# A nanobody against a Nostocales Tox-PL-2 domain

The starting design is a VHH nanobody set against a largely hydrophobic face of a Tox-PL-2 domain-containing protein from Nostocales.

Target: MSTKHHNEIAIKELLIEQGVLGKHIKLDTGSQDPLYGRIYDDSIGELIATTGHHEGISIEIDGQEIVFDNIHSQGILRLVWMQNLYSPLLDAGGRYEIIENEF

Starting nanobody: QVQLQESGGGLVQPGGSLTLSCAASGYTYNIFIMGWFRQAPGKENEGVAAIFTNIGLTTYADSVKGRFTISRDNAKDTVYLRMNSLKPEDTAIYYCASINIDFDSLEEFEYWGQGTQVTVSS

Numbering runs sequentially along each chain, without an antibody scheme. Every structure and binding effect here is computed rather than measured.

Binder I33, F37, I99 and W112 gather around A10 and I11 of a target helix. Binder F32, F52, I55, L57 and L106 cover the target's strands, including I57, I59, I61 and F68, while N54 hydrogen-bonds to the backbone of target S73. Each candidate is made from, and compared with, the best design so far, called the parent. All substitutions are in the binder.

## CDR1 and the target's strands

It seems from the prediction that F32Y+S98K binds less strongly than the parent. Originally, F32 rests on target I57 and F68, and S98 grazes target I11. Adding a hydroxyl and a charge near these nonpolar residues may be costly, but the candidate yields no reliable pose to inspect.

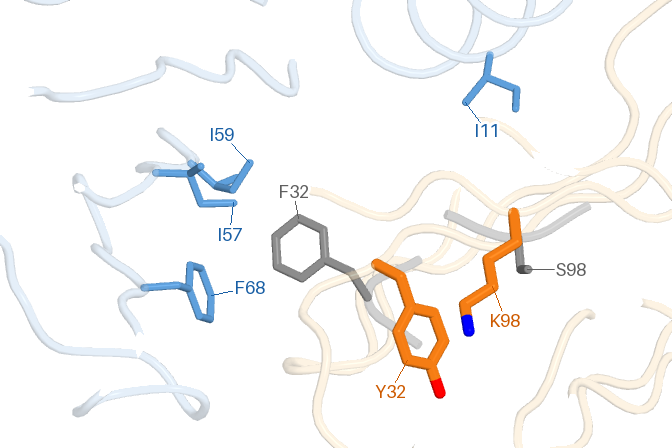
F32Y+S98K near target I11, I57, I59 and F68, with old side chains gray, new ones orange and target residues blue. Dashes in these pictures mark polar contacts in a single prediction; the description keeps to bonds found in a majority of the models.

Looking at F32Y+I55F+E110D, the predicted verdict is unfavorable. In the parent, I55 lies against target I59 and F68, and E110 against target I9. Again the binder's placement is uncertain. Both candidates contain F32Y, which makes it a suspect, though neither isolates it.

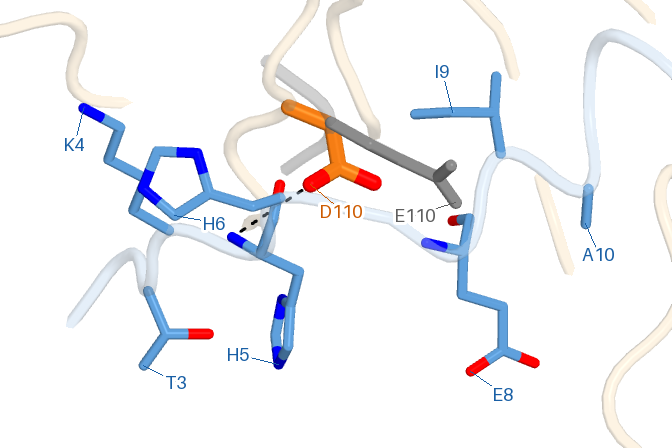
E110D beside target H5, E8, I9 and A10.

F32L weakens predicted affinity. Leucine only brushes target I57 and F68, where the phenyl ring sits firmly, and binder E108 ends up near the like-charged target E8. Hydrophobicity alone seems insufficient here without the ring's reach and flat shape.

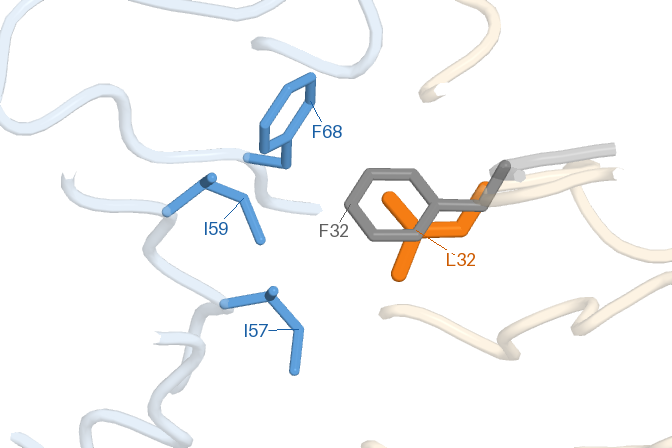
F32L facing target I57, I59 and F68.

## CDR3 at the helix and strands

The E110D variant appears in the model to bind more strongly, and becomes the parent. The shorter acid leaves target I9 for E8, and that pairing of negative charges does not explain a gain. Adjustments elsewhere may: binder F32 reaches target I59, binder T59 meets target L14, and binder D62 hydrogen-bonds to target Q18.

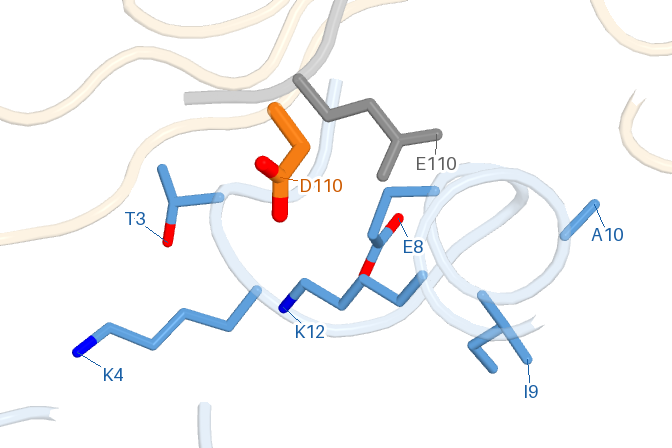
E110D among target E8, I9, A10 and K12.

For L106Y, the computed verdict is favorable, and the tyrosine is carried forward. It keeps leucine's contacts with target H24, E55, G56 and I57, extends to D69, and hydrogen-bonds to the backbone of target E55 and N70. A ring with a polar tip appears to suit this mix of nonpolar surface and accessible backbone, even though binder F103 leaves target S73.

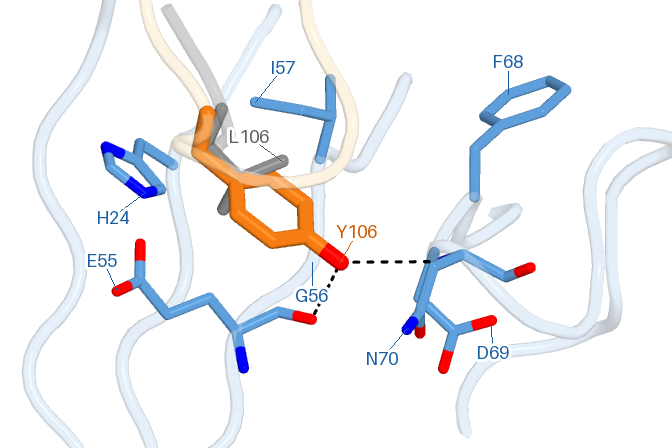
L106Y against target H24, E55, G56, I57, D69 and N70.

## The central hydrophobic surface and its rim

G35E+F52V+D110Y sharply weakens predicted affinity. F52 covers target L15, V20 and I59, whereas valine merely skims target L14. G35 just reaches target I11 and D110 lies against target E8, but neither replacement finds a lasting partner. The binder shifts, losing hydrogen bonds to target N7 and Q18. Shrinking a central aromatic and putting an acid near the hydrophobic helix are both plausible causes.

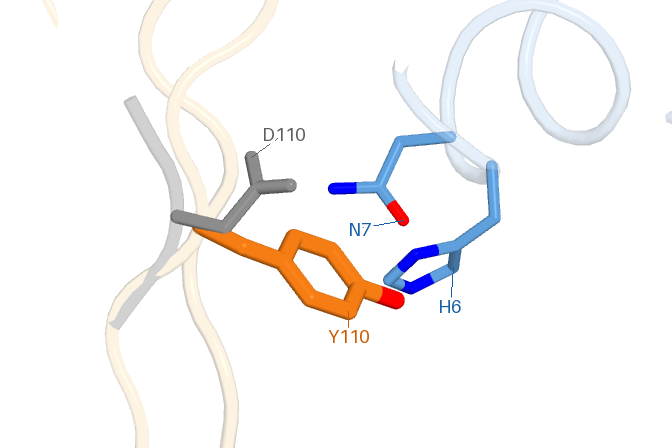
D110Y near target H6 and N7, with the old binder superimposed on the new pose.

It seems that F32W binds less strongly than the parent in the model. Tryptophan keeps target I57 and I59 but trades target F68 for the target's own F103. Binder F103 also comes away from target I57. With both a smaller and a larger replacement faring worse, this site probably selects for shape.

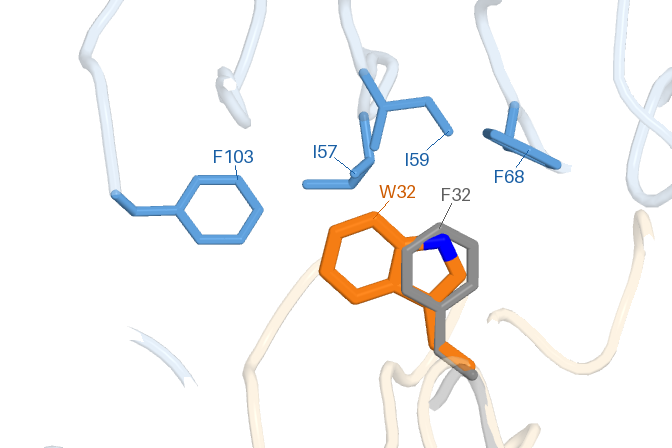
F32W among target I57, I59, F68 and F103.

Looking at L57F+I99L+Y106L, the modelled verdict is unfavorable. Binder F57 adds target V20 to the existing contact with I61. However, L99 only grazes target E8 and I11, where isoleucine sits against I11 and K12. L106 retains just target E55 and G56, with no backbone hydrogen bonds. Undoing L106Y plausibly contributes, though the effects cannot be separated.

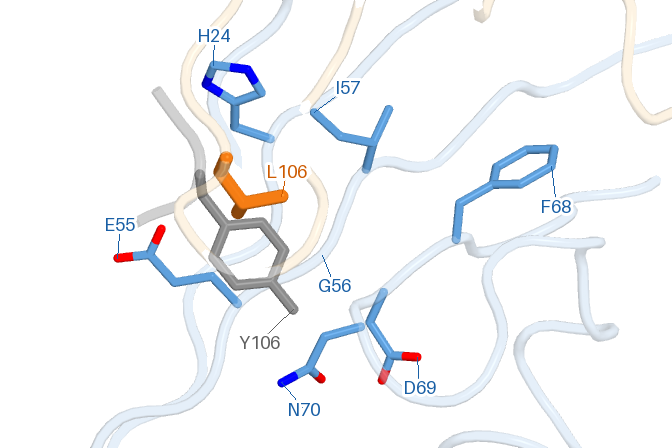
Y106L beside target H24, E55, G56, I57 and N70.

N30R+D110E greatly lowers predicted affinity. Arginine hydrogen-bonds to target S73 from a position that had no stable contact, while E110 stays beside target E8, as aspartate did. Binder F37 moves from target N7 to I11, and binder F103 leaves target I57. These changes do not readily explain so large a drop.

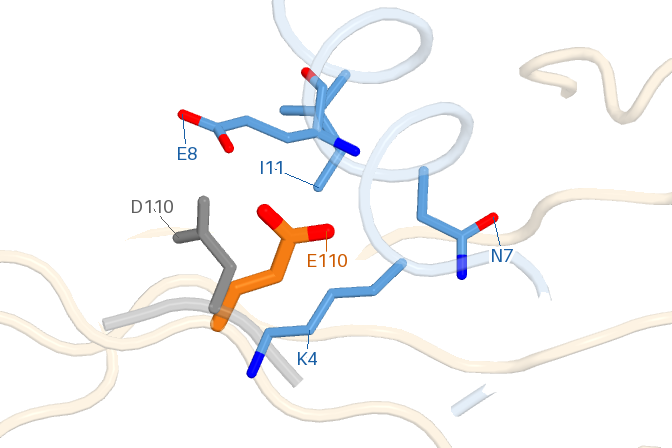
D110E near target K4, N7, E8 and I11.

The F52W+N54Y+D110T variant seems, by prediction, to bind far less strongly. It enlarges the ring over target L15, V20 and I59, replaces the asparagine bonded to the target S73 backbone, and removes the acid beside target E8. No dependable pose emerges, so crowding in CDR2 is only a possible explanation.

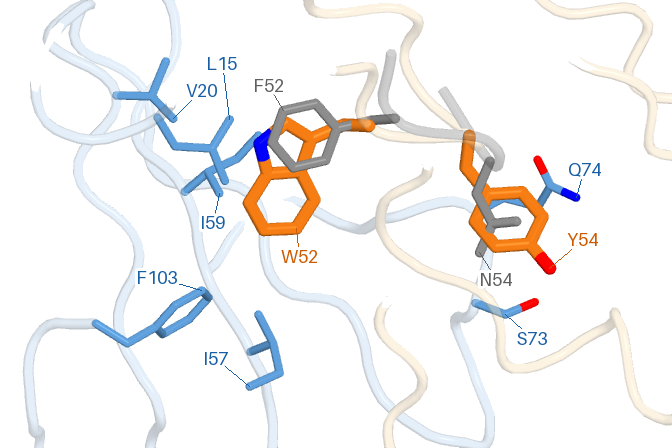
F52W+N54Y near target L15, V20, I59, S73 and Q74.

For Y106L+F109T+D110E, the computed verdict is strongly unfavorable. Leucine still covers target H24, E55, G56 and I57 but cannot make tyrosine's hydrogen bonds. E110 remains by target E8, and binder D62 loses its bond to target Q18. Neither residue at 109 engages the target consistently, so any effect there may come through CDR3's shape.

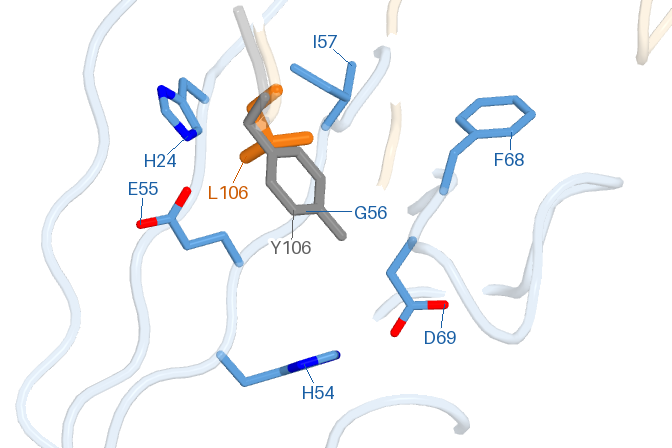
Y106L against target H24, E55, G56, I57 and D69.

## The helix face

A50L+S105H markedly weakens predicted affinity. Alanine lightly touches target I11, L14 and L15, and leucine presses on the latter two, while histidine loses serine's faint contact with target E55. The binder moves, breaking the bonds from its D62 and K65 to target Q18. The added bulk at 50 may push against the helix more than it fills a gap.

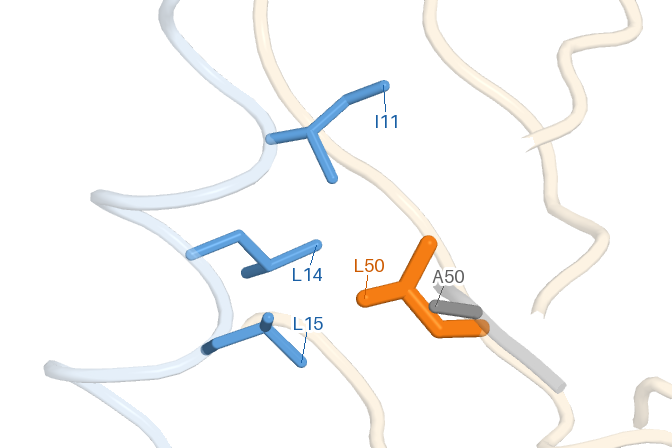
A50L facing target I11, L14 and L15.

It appears that I99L+D110E binds more strongly in the model, and it becomes the parent. L99 keeps target I11 and K12 and adds I9. The restored E110 leaves target E8, lies along I9 and A10, and hydrogen-bonds to the backbone of A10 and I11. An acid suits the free backbone NH groups at a helix's start. Binder I33 and F37 also gain target I11, though contacts with target N7 go. Each substitution has appeared in weaker candidates without this arrangement, so the two may depend on each other.

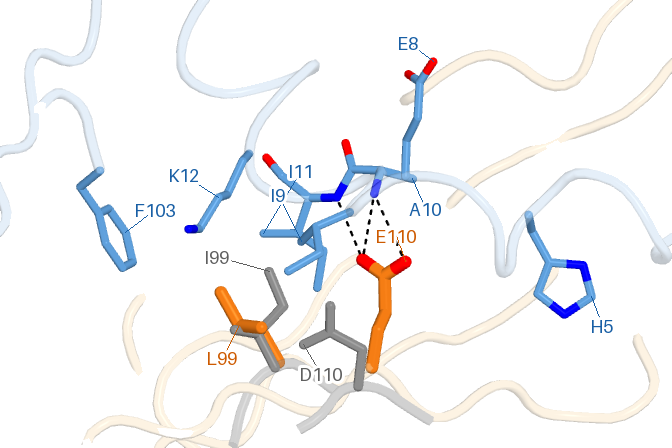
I99L+D110E around target E8, I9, A10, I11 and K12.

## CDR2, CDR3 and the target's loops

Looking at N54A, the predicted verdict is strongly unfavorable. Alanine still touches target Q74 but cannot hydrogen-bond to the backbone of target S73. The pose changes, and binder F37 loses target A10 and I11 across the interface. This single substitution suggests that the asparagine helps position the whole nanobody.

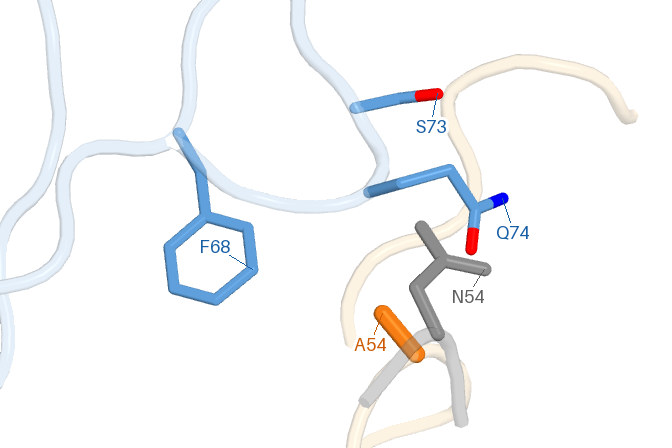
N54A beside target F68, S73 and Q74.

I55T+Y106T weakens modelled affinity. T55 still meets target F68, though with a smaller, more polar side chain. T106 touches only target E55, giving up H24, G56, I57 and the backbone hydrogen bond. That lost coverage is the more visible cost, but it is not isolated.

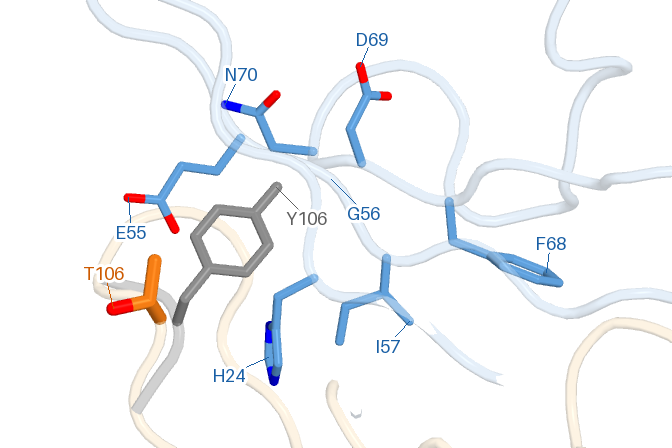
Y106T near target H24, E55, G56 and I57.

It seems from the prediction that G56D+L57F+D104Y binds more strongly, and all three substitutions are kept. Binder F57 spans target V20 and I61, where leucine reaches only I61, and binder F52 releases V20. Y104 rests on target N70, which aspartate scarcely reaches. Binder position 56 has no persistent contact before or after. Wider aromatic coverage may explain the gain, but no substitution can take sole credit, and L57F also appeared in a weaker candidate.

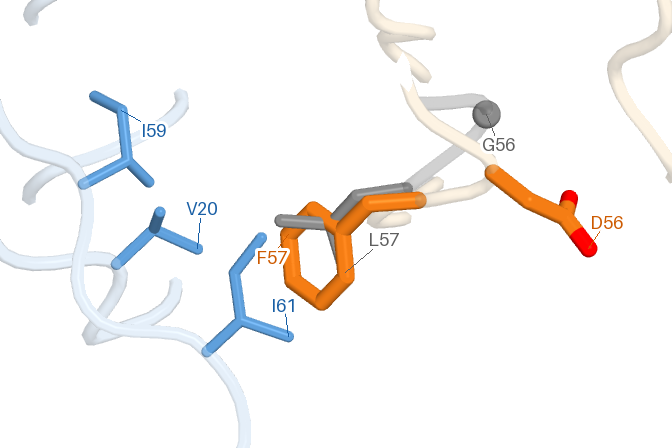
G56D+L57F near target V20, I59 and I61.

For Y104E, the computed verdict is neutral, and the parent stays. Glutamate hydrogen-bonds to target N70 where tyrosine lies against it, so this polar edge appears to accept either interaction.

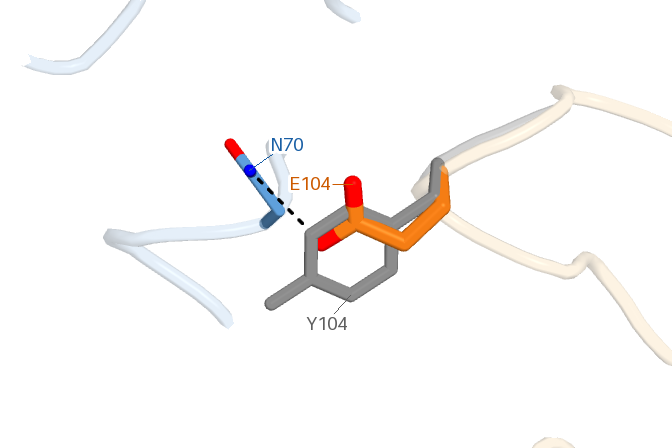
Y104E beside target N70.

## What the target wants

The best design overall carries G56D+L57F+I99L+D104Y+L106Y, with position 110 back at its original glutamate. It is predicted to bind far more strongly than the start, with a confidently modelled interface.

Final nanobody: QVQLQESGGGLVQPGGSLTLSCAASGYTYNIFIMGWFRQAPGKENEGVAAIFTNIDFTTYADSVKGRFTISRDNAKDTVYLRMNSLKPEDTAIYYCASLNIDFYSYEEFEYWGQGTQVTVSS

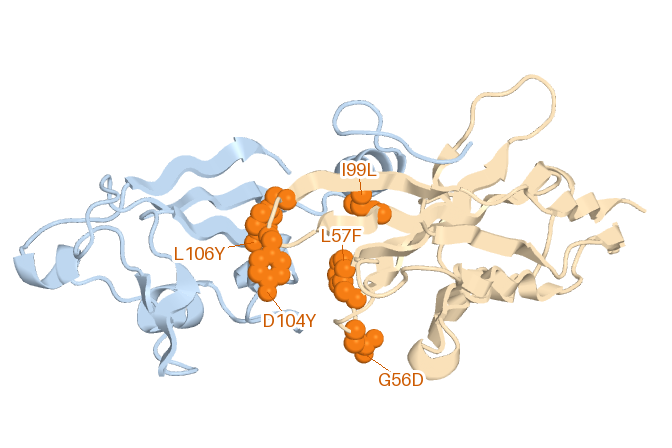
The final complex, with the target pale blue, the binder pale orange and side chains that differ from the start as orange spheres.

The predictions favor well-fitted hydrophobic side chains in the center. Binder F32 and F103 cover target I57 and F68, binder F52 covers target L15 and I59, and binder I55 and F57 meet target I61. On the helix, binder I33, F37 and L99 surround target I11. Phenylalanine is preferred at binder position 32 over leucine or tryptophan.

Around that center, the predictions favor hydrogen bonds to the target's backbone: binder N54 to S73, Y106 to E55, and E110, alongside L99, to A10 and I11. Binder E108 adds a salt bridge to target K12, and position 104 accepts tyrosine or glutamate.

The clearest things to avoid are resizing binder F32, trimming N54 and shrinking Y106. Resizing F52, or adding charge or bulk at binder positions 35 and 50, also looks unfavorable, although that evidence comes only from combined substitutions.